Q: The target is a MoaD/ThiS family protein from Flexistipes: MIKVKIYGILRGYTGAAGLDLKNGITAAEIKSRLFGDKLDHSYIKVLLNGEHVDDKTVLADTSVSLFYIGGGGYPGG

The starting binder is an antibody Fv: VH: QVQLKESGPGLVAPSQSLSITCTVSGLSLTNNAVNWVRQPPGKGLEWLGMISDSGRLYYNSTLKSRLSISKDNSKSQIFLKMNSLQTIDDARYYCVRVEFNSILSYYWGQGTLVTVSA VL: QAVVTQESALTTSPGETVTLTCRSSTGAGAGGYQANWVQEKPDHLFTGLIGASDVRVPGVPARFSGSLIGDKAALTITGAQTEDEAIYFCALEYGGHTVFGGGTKLTVL

Predicted complex (target, then binder):
């Protein structure tokens, strides 16, 4: 089981601070399942034990944290 | 222990360019975003821009035409260049590191004072 | 150019709960924003308190908590102490862009 912890603005997209997903999916698949095309995925950082994981990394029996870091024209910007 | 140190010119003539270097010790820049922030004397904070861990650049829209941010991962250095300085650009300039741990962490440098005078 | 609004000053007493607020003049976009809180003490000493709206920075006392409900960010100090007298800035961010509020001067006692 993959435990997914969701932080900051990403919670507005998922409606939850945490989710459980089945083993054997990649970090890219996590982003696709949780956010679809609502958000540019390059702004979504997936962390395992404090380390950024590559989009192709297959995950199993672990916990990951998702943060939003990136640009894009929101208020004033 | 992670430390940030800003190094700048101190005094700059009007209409000249500012170059500030932020040196990060103790960690690689590959998992860190770095922001530039300034505080004019007796005033609040103004965000200047950010360089992401992947090298993507973001600038304060009112200052964008005068700003350039870059980094050198091999030297653990982040650079700020600002053109066409005037006295309104007097400020203490800070680099602020955002670390992507299991808990998001913000680390501030001590800042470097920049004065624009004739 | 959004303006981020904070109370200019608040006064509290030791042991009291105080809440500082922060919001954008233009509101949040479709995806919202997230908030950071930073404390300034004399001689330009800046300490990050809260990131990602509600994540306490390691080493920050448990009396500090953050929230974001709708477009209103808040920093709550539960049981304020005299050393909490400081200026508190919020920063609202989306997509790597950040706008600071004007800061709240908190006086304790």
């Amino acid at each position: 089981m993959i435990k997914v912890k969701i932080y900051g603005i990403l919670r507005g997209y998922t409606g939850a601070a945490g989710l459980d997903l089945k083993n054997g999916i990649t970090a890219a698949e996590i982003k696709s399942r949780l956010f679809g095309d609502k958000l540019d995925h390059s702004y979504i950082k997936v962390l395992l034990n404090g380390e950024h994981v590559d989009d192709k990394t297959v995950l199993a029996d672990t916990s990951v944290s998702l943060f939003y870091i990136g640009g894009g024209g929101y208020p004033g910007g | 222990q992670v430390q940030l140190k800003e190094s700048g010119p101190g005094l700059v003539a009007p209409s000249q360019s500012l170059s500030i270097t932020c040196t990060v010790s103790g960690l690689s820049l590959t998992n860190n975003a770095v922001n530039w922030v300034r505080q004019p004397p007796g005033k609040g904070l103004e965000w200047l821009g950010m360089i992401s861990d992947s090298g993507r650049l973001y600038y304060n829209s009112t200052l964008k035409s005068r700003l350039s941010i870059s980094k050198d991962n091999s030297k653990s250095q982040i650079f700020l260049k600002m053109n066409s300085l005037q006295t309104i650009d007097d400020a203490r300039y800070y680099c602020v590191r955002v670390e992507f741990n299991s808990i998001l962490s913000y680390y501030w440098g001590q800042g470097t004072l920049v004065t624009v005078s004739a | 150019q959004a303006v981020v609004t904070q109370e200019s000053a608040l006064t509290t007493s030791p042991g009291e709960t105080v809440t500082l607020t922060c919001r954008s003049s233009t509101g949040a976009g479709a995806g919202g924003y997230q908030a950071n809180w930073v404390q300034e003490k004399p001689d330009h000493l800046f300490t990050g308190l809260i990131g990602a709206s509600d994540v306490r920075v390691p080493g920050v006392p448990a009396r500090f908590s953050g929230s974001l409900i709708g477009d209103k960010a808040a920093l709550t100090i539960t049981g304020a102490q005299t050393e909490d007298e400081a200026i508190y800035f919020c920063a609202l961010e989306y997509g790597g862009h950040t706008v600071f509020g004007g800061g709240t001067k908190l006086t304790v006692l």

What is the site like?

A: It combines helical residues such as I9, R11, D40 and Y43, strand residues such as K45 and F67, and a loop running from I69 through glycines G70 to G73 to Y74. Binder residues carry VH or VL, unlabelled residues are the target's, and numbering is sequential along each chain. The structures and binding effects here, however plausible, are computed rather than measured.

Q: The starting Fv has no reliable pose, so its contacts are unknown. Weaker or stronger: the binder with VL G95I/G96R?

A: Stronger, by prediction, and it becomes the incumbent. In CDR-L3, VL I95 nestles against I9, Y13, L39 and Y68, and its backbone hydrogen-bonds to Y68. VL R96 makes backbone-to-backbone bonds with G72 and G73 and rests on G72 and Y74. Replacing glycines probably adds surface and steadies the loop, though neither edit can be credited alone.

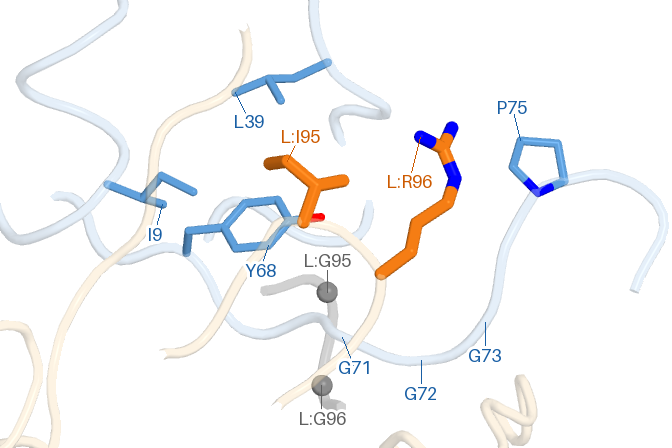
VL G95I/G96R near I9, L39, Y68 and G72, with old side chains gray, new ones orange and target residues blue. In every panel, a dashed line is a polar contact in that particular model; the text follows the consensus of the predictions, so the two can differ.

Q: VL G31, in CDR-L1, only grazes I9 and Y13. Should VL G31L be considered a downgrade?

A: No, it is modelled as a lateral move, and the incumbent stays. The leucine finds no lasting contact. The pose shifts, bringing VH W108 onto Y74 but taking VL I95 off L39, so gains and losses may cancel.

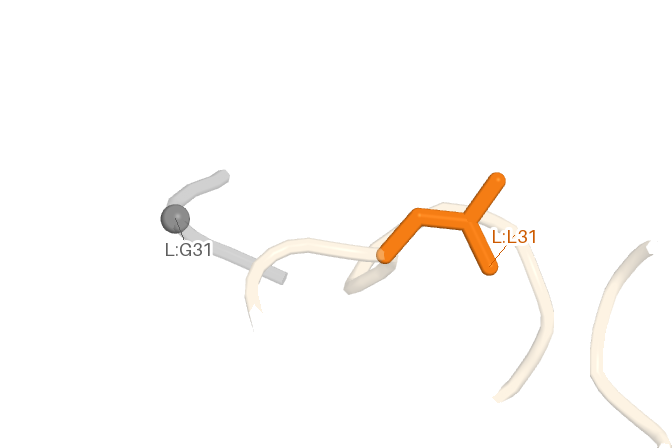
VL G31L, with the old binder laid onto the new pose.

Q: VH F100 in CDR-H3 lies against K45 and I69, and VL D54 in CDR-L2 forms a salt bridge with R11. Does VH F100I with VL D54L damage binding?

A: It does; predicted binding suffers badly, and no reliable pose remains. Leucine cannot pair with arginine's charge, and isoleucine lacks the broad aromatic face. Either loss could be responsible.

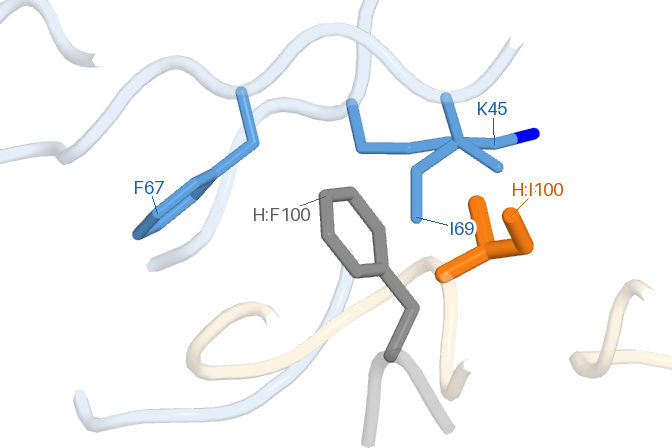
VH F100I laid onto the earlier pose, beside K45, F67 and I69.

Q: VL Y33 in CDR-L1 brushes I9, while VL R96 holds G72 to Y74. Weaker or stronger with VL Y33R/R96K?

A: Weaker in the prediction, with no dependable pose. Lysine keeps the charge and could make the same backbone bonds, so perhaps arginine's shape matters, or the new charge near hydrophobic I9 is unwelcome.

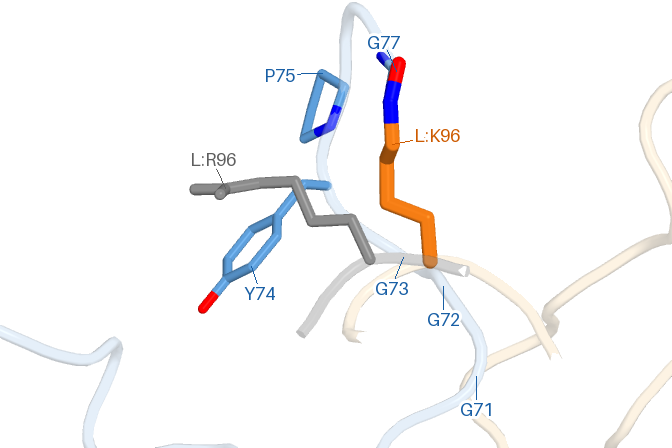
VL R96K beside G72, G73 and Y74.

Q: VL Q34 in CDR-L1 sits against G8 and I9 and bonds to the I9 backbone. Is VL Q34M/R96P, which also replaces that arginine, a downgrade?

A: Yes, a large predicted downgrade, leaving the pose uncertain. Methionine lacks glutamine's hydrogen-bonding amide, while proline has no backbone NH and restricts the loop. Either could disrupt bonding to the target's backbone.

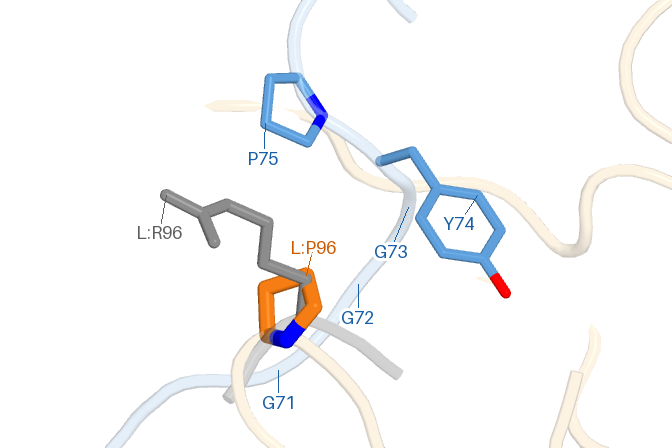
VL R96P laid onto the earlier pose, beside G71 to P75.

Q: VH Y58 in CDR-H2 hydrogen-bonds to Y43 and leans on Y43, G71 and G72. Assess whether VH Y58N damages binding.

A: It doesn't; computed binding improves greatly, and this is the new incumbent. Asparagine keeps the Y43 bond and G72 contact, and adds a bond to the G70 backbone. VH N31 and VH N101 now bond to H52, and VH V98 meets I69, although VH R56 loses its bond to Y43. The shorter polar side chain probably lets the Fv settle better against the glycine loop.

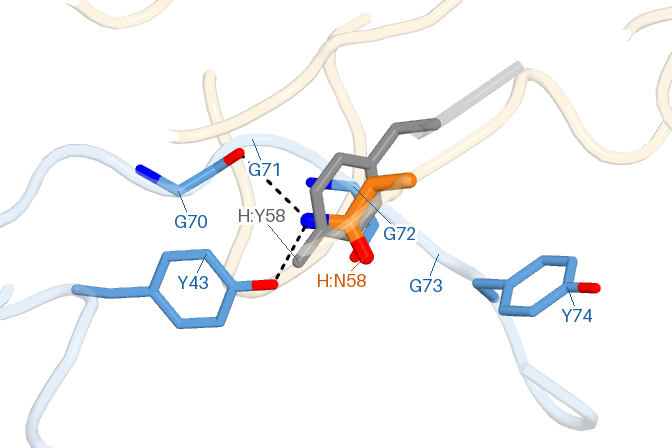
VH Y58N with Y43 and G70 to Y74.

Q: Nearby, VH R56 forms a salt bridge with D40 and rests on Y43. Weaker or stronger with VH R56K?

A: Neither, as modelled, so the edit is not adopted. Lysine preserves both interactions, suggesting that either positive side chain serves. Elsewhere, the bond from VH N101 to H52 drops out.

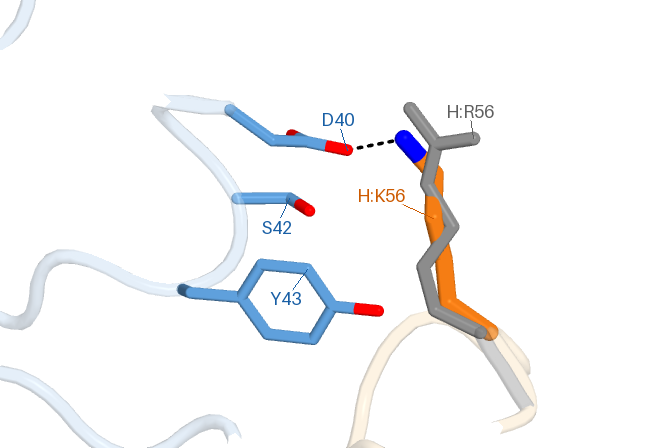
VH R56K near D40, S42 and Y43.

Q: VL I95 contacts I9, Y13, L39, Y68 and G71. VL H97 pairs its backbone with G71 and G72 and touches G73. Would VL I95V/H97R be a step down?

A: No, essentially a sideways step in the prediction, and the incumbent stands. Valine keeps only the L39 packing and the backbone bond to Y68, while arginine holds on to G72. The contacts alone don't explain why the losses cost so little.

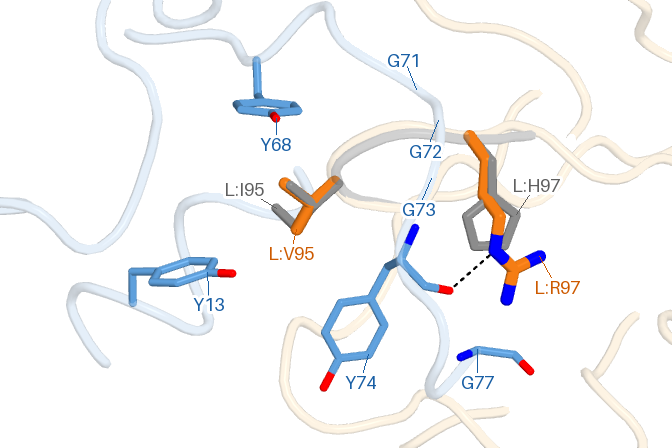
VL I95V/H97R with Y13, Y68 and G71 to Y74.

Q: VH I103 in CDR-H3 skims G50. Does VH I103G with VL H97D, replacing that same loop-bound histidine, harm binding?

A: It doesn't; predicted binding is stable, though neither edit is kept. Glycine has no steady partner, aspartate hardly reaches G71 to G73, and VL E93 loses its bonds to G70 and G71. A new bond from VH N58 to the G73 backbone may partly compensate.

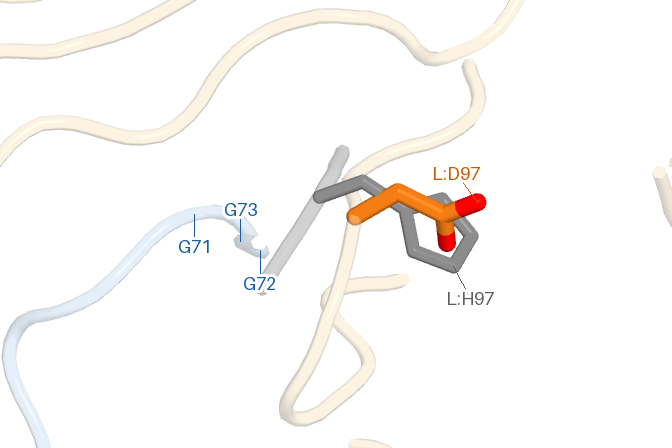
VL H97D beside G71, G72 and G73.

Q: VL Y94 in CDR-L3 has only glancing contact with I9, Y68 and G71. Is the binder weaker or stronger with VL Y94D?

A: Neither, by prediction, and the incumbent remains. Aspartate just grazes I9. The VL A30 backbone gains a bond to Y13 as VL I95 leaves I9. The ring apparently contributes little.

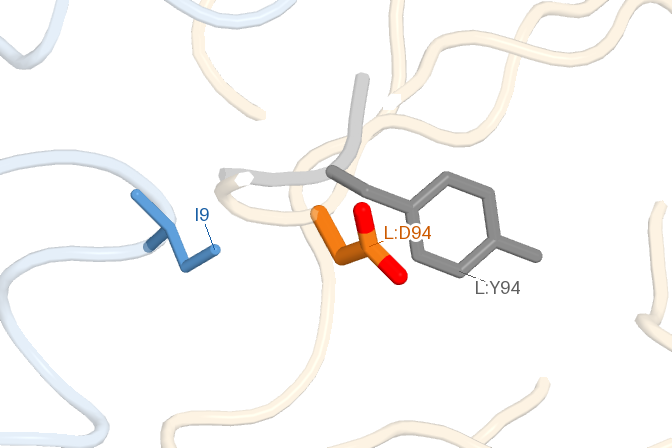
VL Y94D near I9.

Q: VH L104 in CDR-H3 rests on F67, and VL S53 in CDR-L2 brushes G8. Is changing both alongside two earlier edits, as VH R56K/L104G with VL S53T/Y94D, a downgrade?

A: No, a predicted upgrade, and all four edits enter the incumbent. VH K56 keeps D40 and Y43 and adds a hydrogen bond to S42, while the other new residues touch the target only lightly. VH M50 gains Y43 and I69, though VH V98 leaves I69, VH S102 leaves G50 and VL A52 leaves F67. Since VH R56K and VL Y94D are each neutral alone, the gain presumably comes from the other edits or the combination.

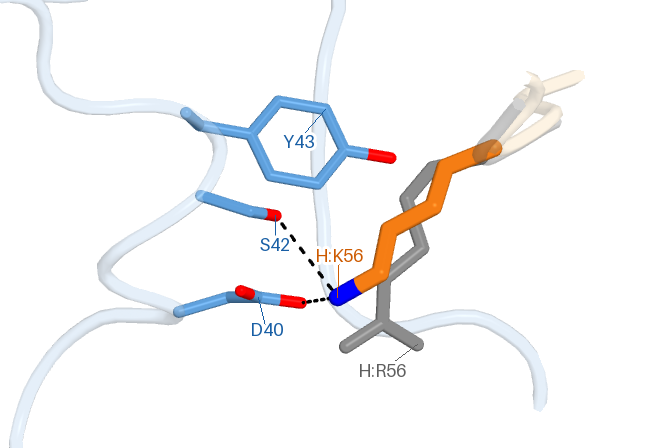
VH R56K in the combined variant, with D40, S42 and Y43.

Q: VH G104 now scarcely reaches F67. Assess whether VH G104M damages binding.

A: It does; modelled binding suffers, so glycine stays. Methionine presses on F67 and I69, and those lost contacts of VH V98, VH S102 and VL A52 return. However, VH M50 loses Y43 and I69, and VH N31 loses its H52 bond. Bulk here seems to buy local packing at the expense of a better fit elsewhere.

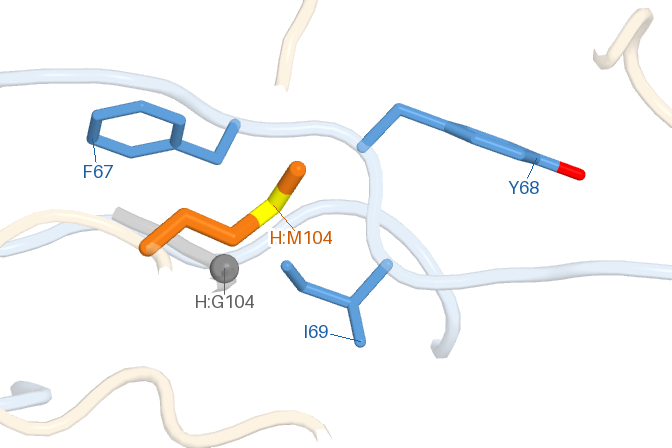
VH G104M beside F67, Y68 and I69.

Q: VH Y106 in CDR-H3 grazes I69, and VL T26 in CDR-L1 has no steady contact. Weaker or stronger: VH Y106W with VL T26Y?

A: Stronger, as computed, and both are carried forward. Neither new ring makes a lasting target contact, but VH N31 gains packing against H52, and VL E93 bonds to the G71 backbone. The effect looks indirect, and the contacts don't reveal which edit causes it.

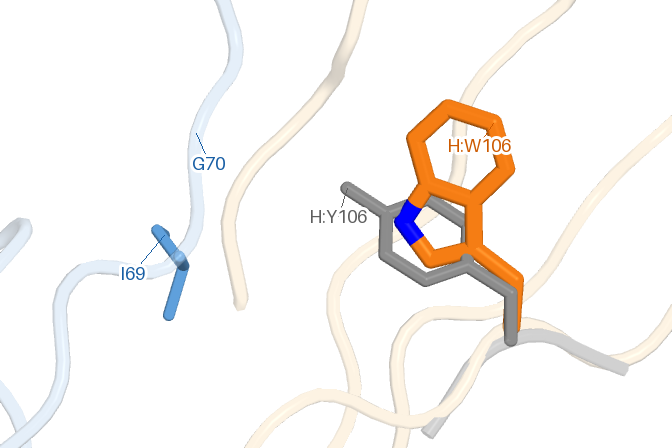
VH Y106W with I69 and G70.

Q: VH A33 in CDR-H1 and VH V98 in CDR-H3 both just reach I69. Should VH A33L/V98H count as a downgrade?

A: Yes, a downgrade in the prediction. Both larger side chains meet I69, but VH M50 loses I69 and G70, and VH W47 slides from G71 to G72 and G73. Crowding around I69 may push the target loop out of its better position.

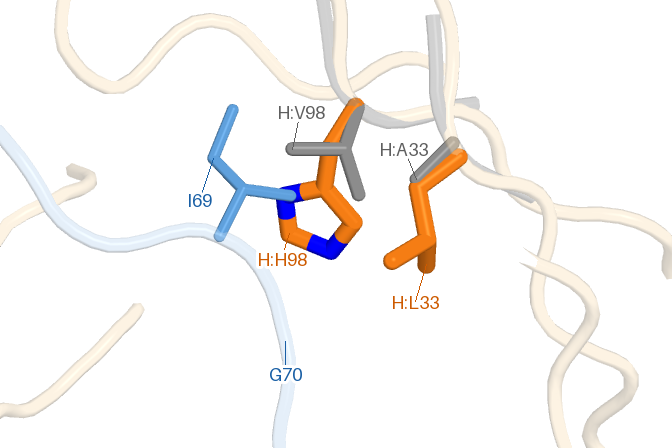
VH A33L/V98H beside I69 and G70.

Q: VH S52 in CDR-H2 skims I69, and VL D94 skims I9, Y68 and G72. In CDR-L1, the VL A30 backbone bonds to Y13, and VL Q34 bonds to the I9 and Y68 backbones. Does VH S52R with VL A30P/Q34K/D94Q damage binding?

A: It does; predicted binding falls sharply, with no trustworthy pose. Arginine may crowd I69, proline may distort CDR-L1, and lysine cannot reproduce glutamine's bonding pattern. Their effects cannot be separated.

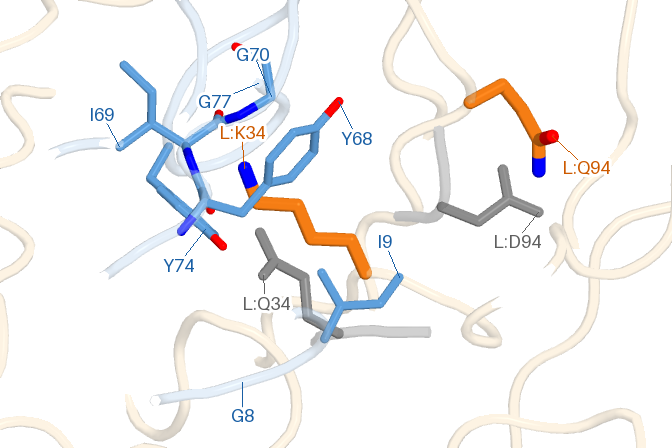
VL Q34K/D94Q near G8, I9, Y68 and I69.

Q: Which design is best overall?

A: The one carrying VH R56K/Y58N/L104G/Y106W and VL T26Y/S53T/Y94D/G95I/G96R. It has a confidently modelled interface and is predicted to bind far better than the start.

Its sequence is: VH: QVQLKESGPGLVAPSQSLSITCTVSGLSLTNNAVNWVRQPPGKGLEWLGMISDSGKLNYNSTLKSRLSISKDNSKSQIFLKMNSLQTIDDARYYCVRVEFNSIGSWYWGQGTLVTVSA VL: QAVVTQESALTTSPGETVTLTCRSSYGAGAGGYQANWVQEKPDHLFTGLIGATDVRVPGVPARFSGSLIGDKAALTITGAQTEDEAIYFCALEDIRHTVFGGGTKLTVL

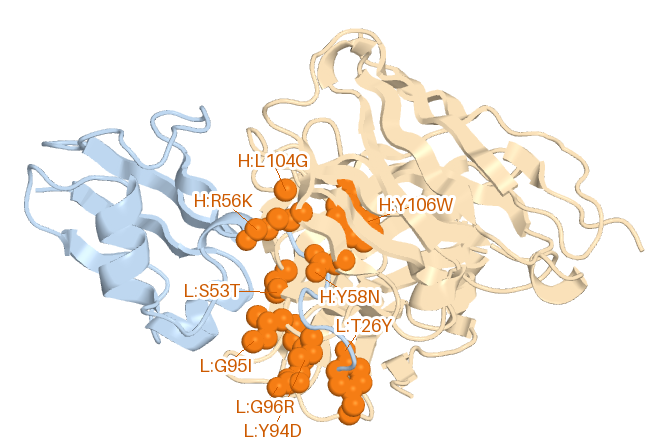
The whole final complex, with the target pale blue, the binder pale orange and side chains that differ from the start as orange spheres.

Q: What does this target want from a binder?

A: The predictions favor hydrogen bonds and close packing along its glycine-rich loop. The clearest single gain is asparagine over tyrosine at VH 58, between that loop and Y43, with framework residues VH W47 and VH M50 packing alongside. In CDR-L3, they favor a branched hydrophobic residue at VL 95, against L39, together with arginine at VL 96, against Y74.

Around this core, the favored design has a positive residue at VH 56 for D40, and asparagines at VH 31 and VH 101 for H52. It also keeps aromatic VH F100 against K45 and I69, acidic VL D54 for R11, and the VL Q34 amide for backbone bonds. Every variant replacing any of those last three is predicted to be far worse, although each carries other edits too.

The predictions argue against adding bulk at VH 104, or at VH 33 and VH 98 together, where new contact with I69 comes at the cost of VH M50's packing.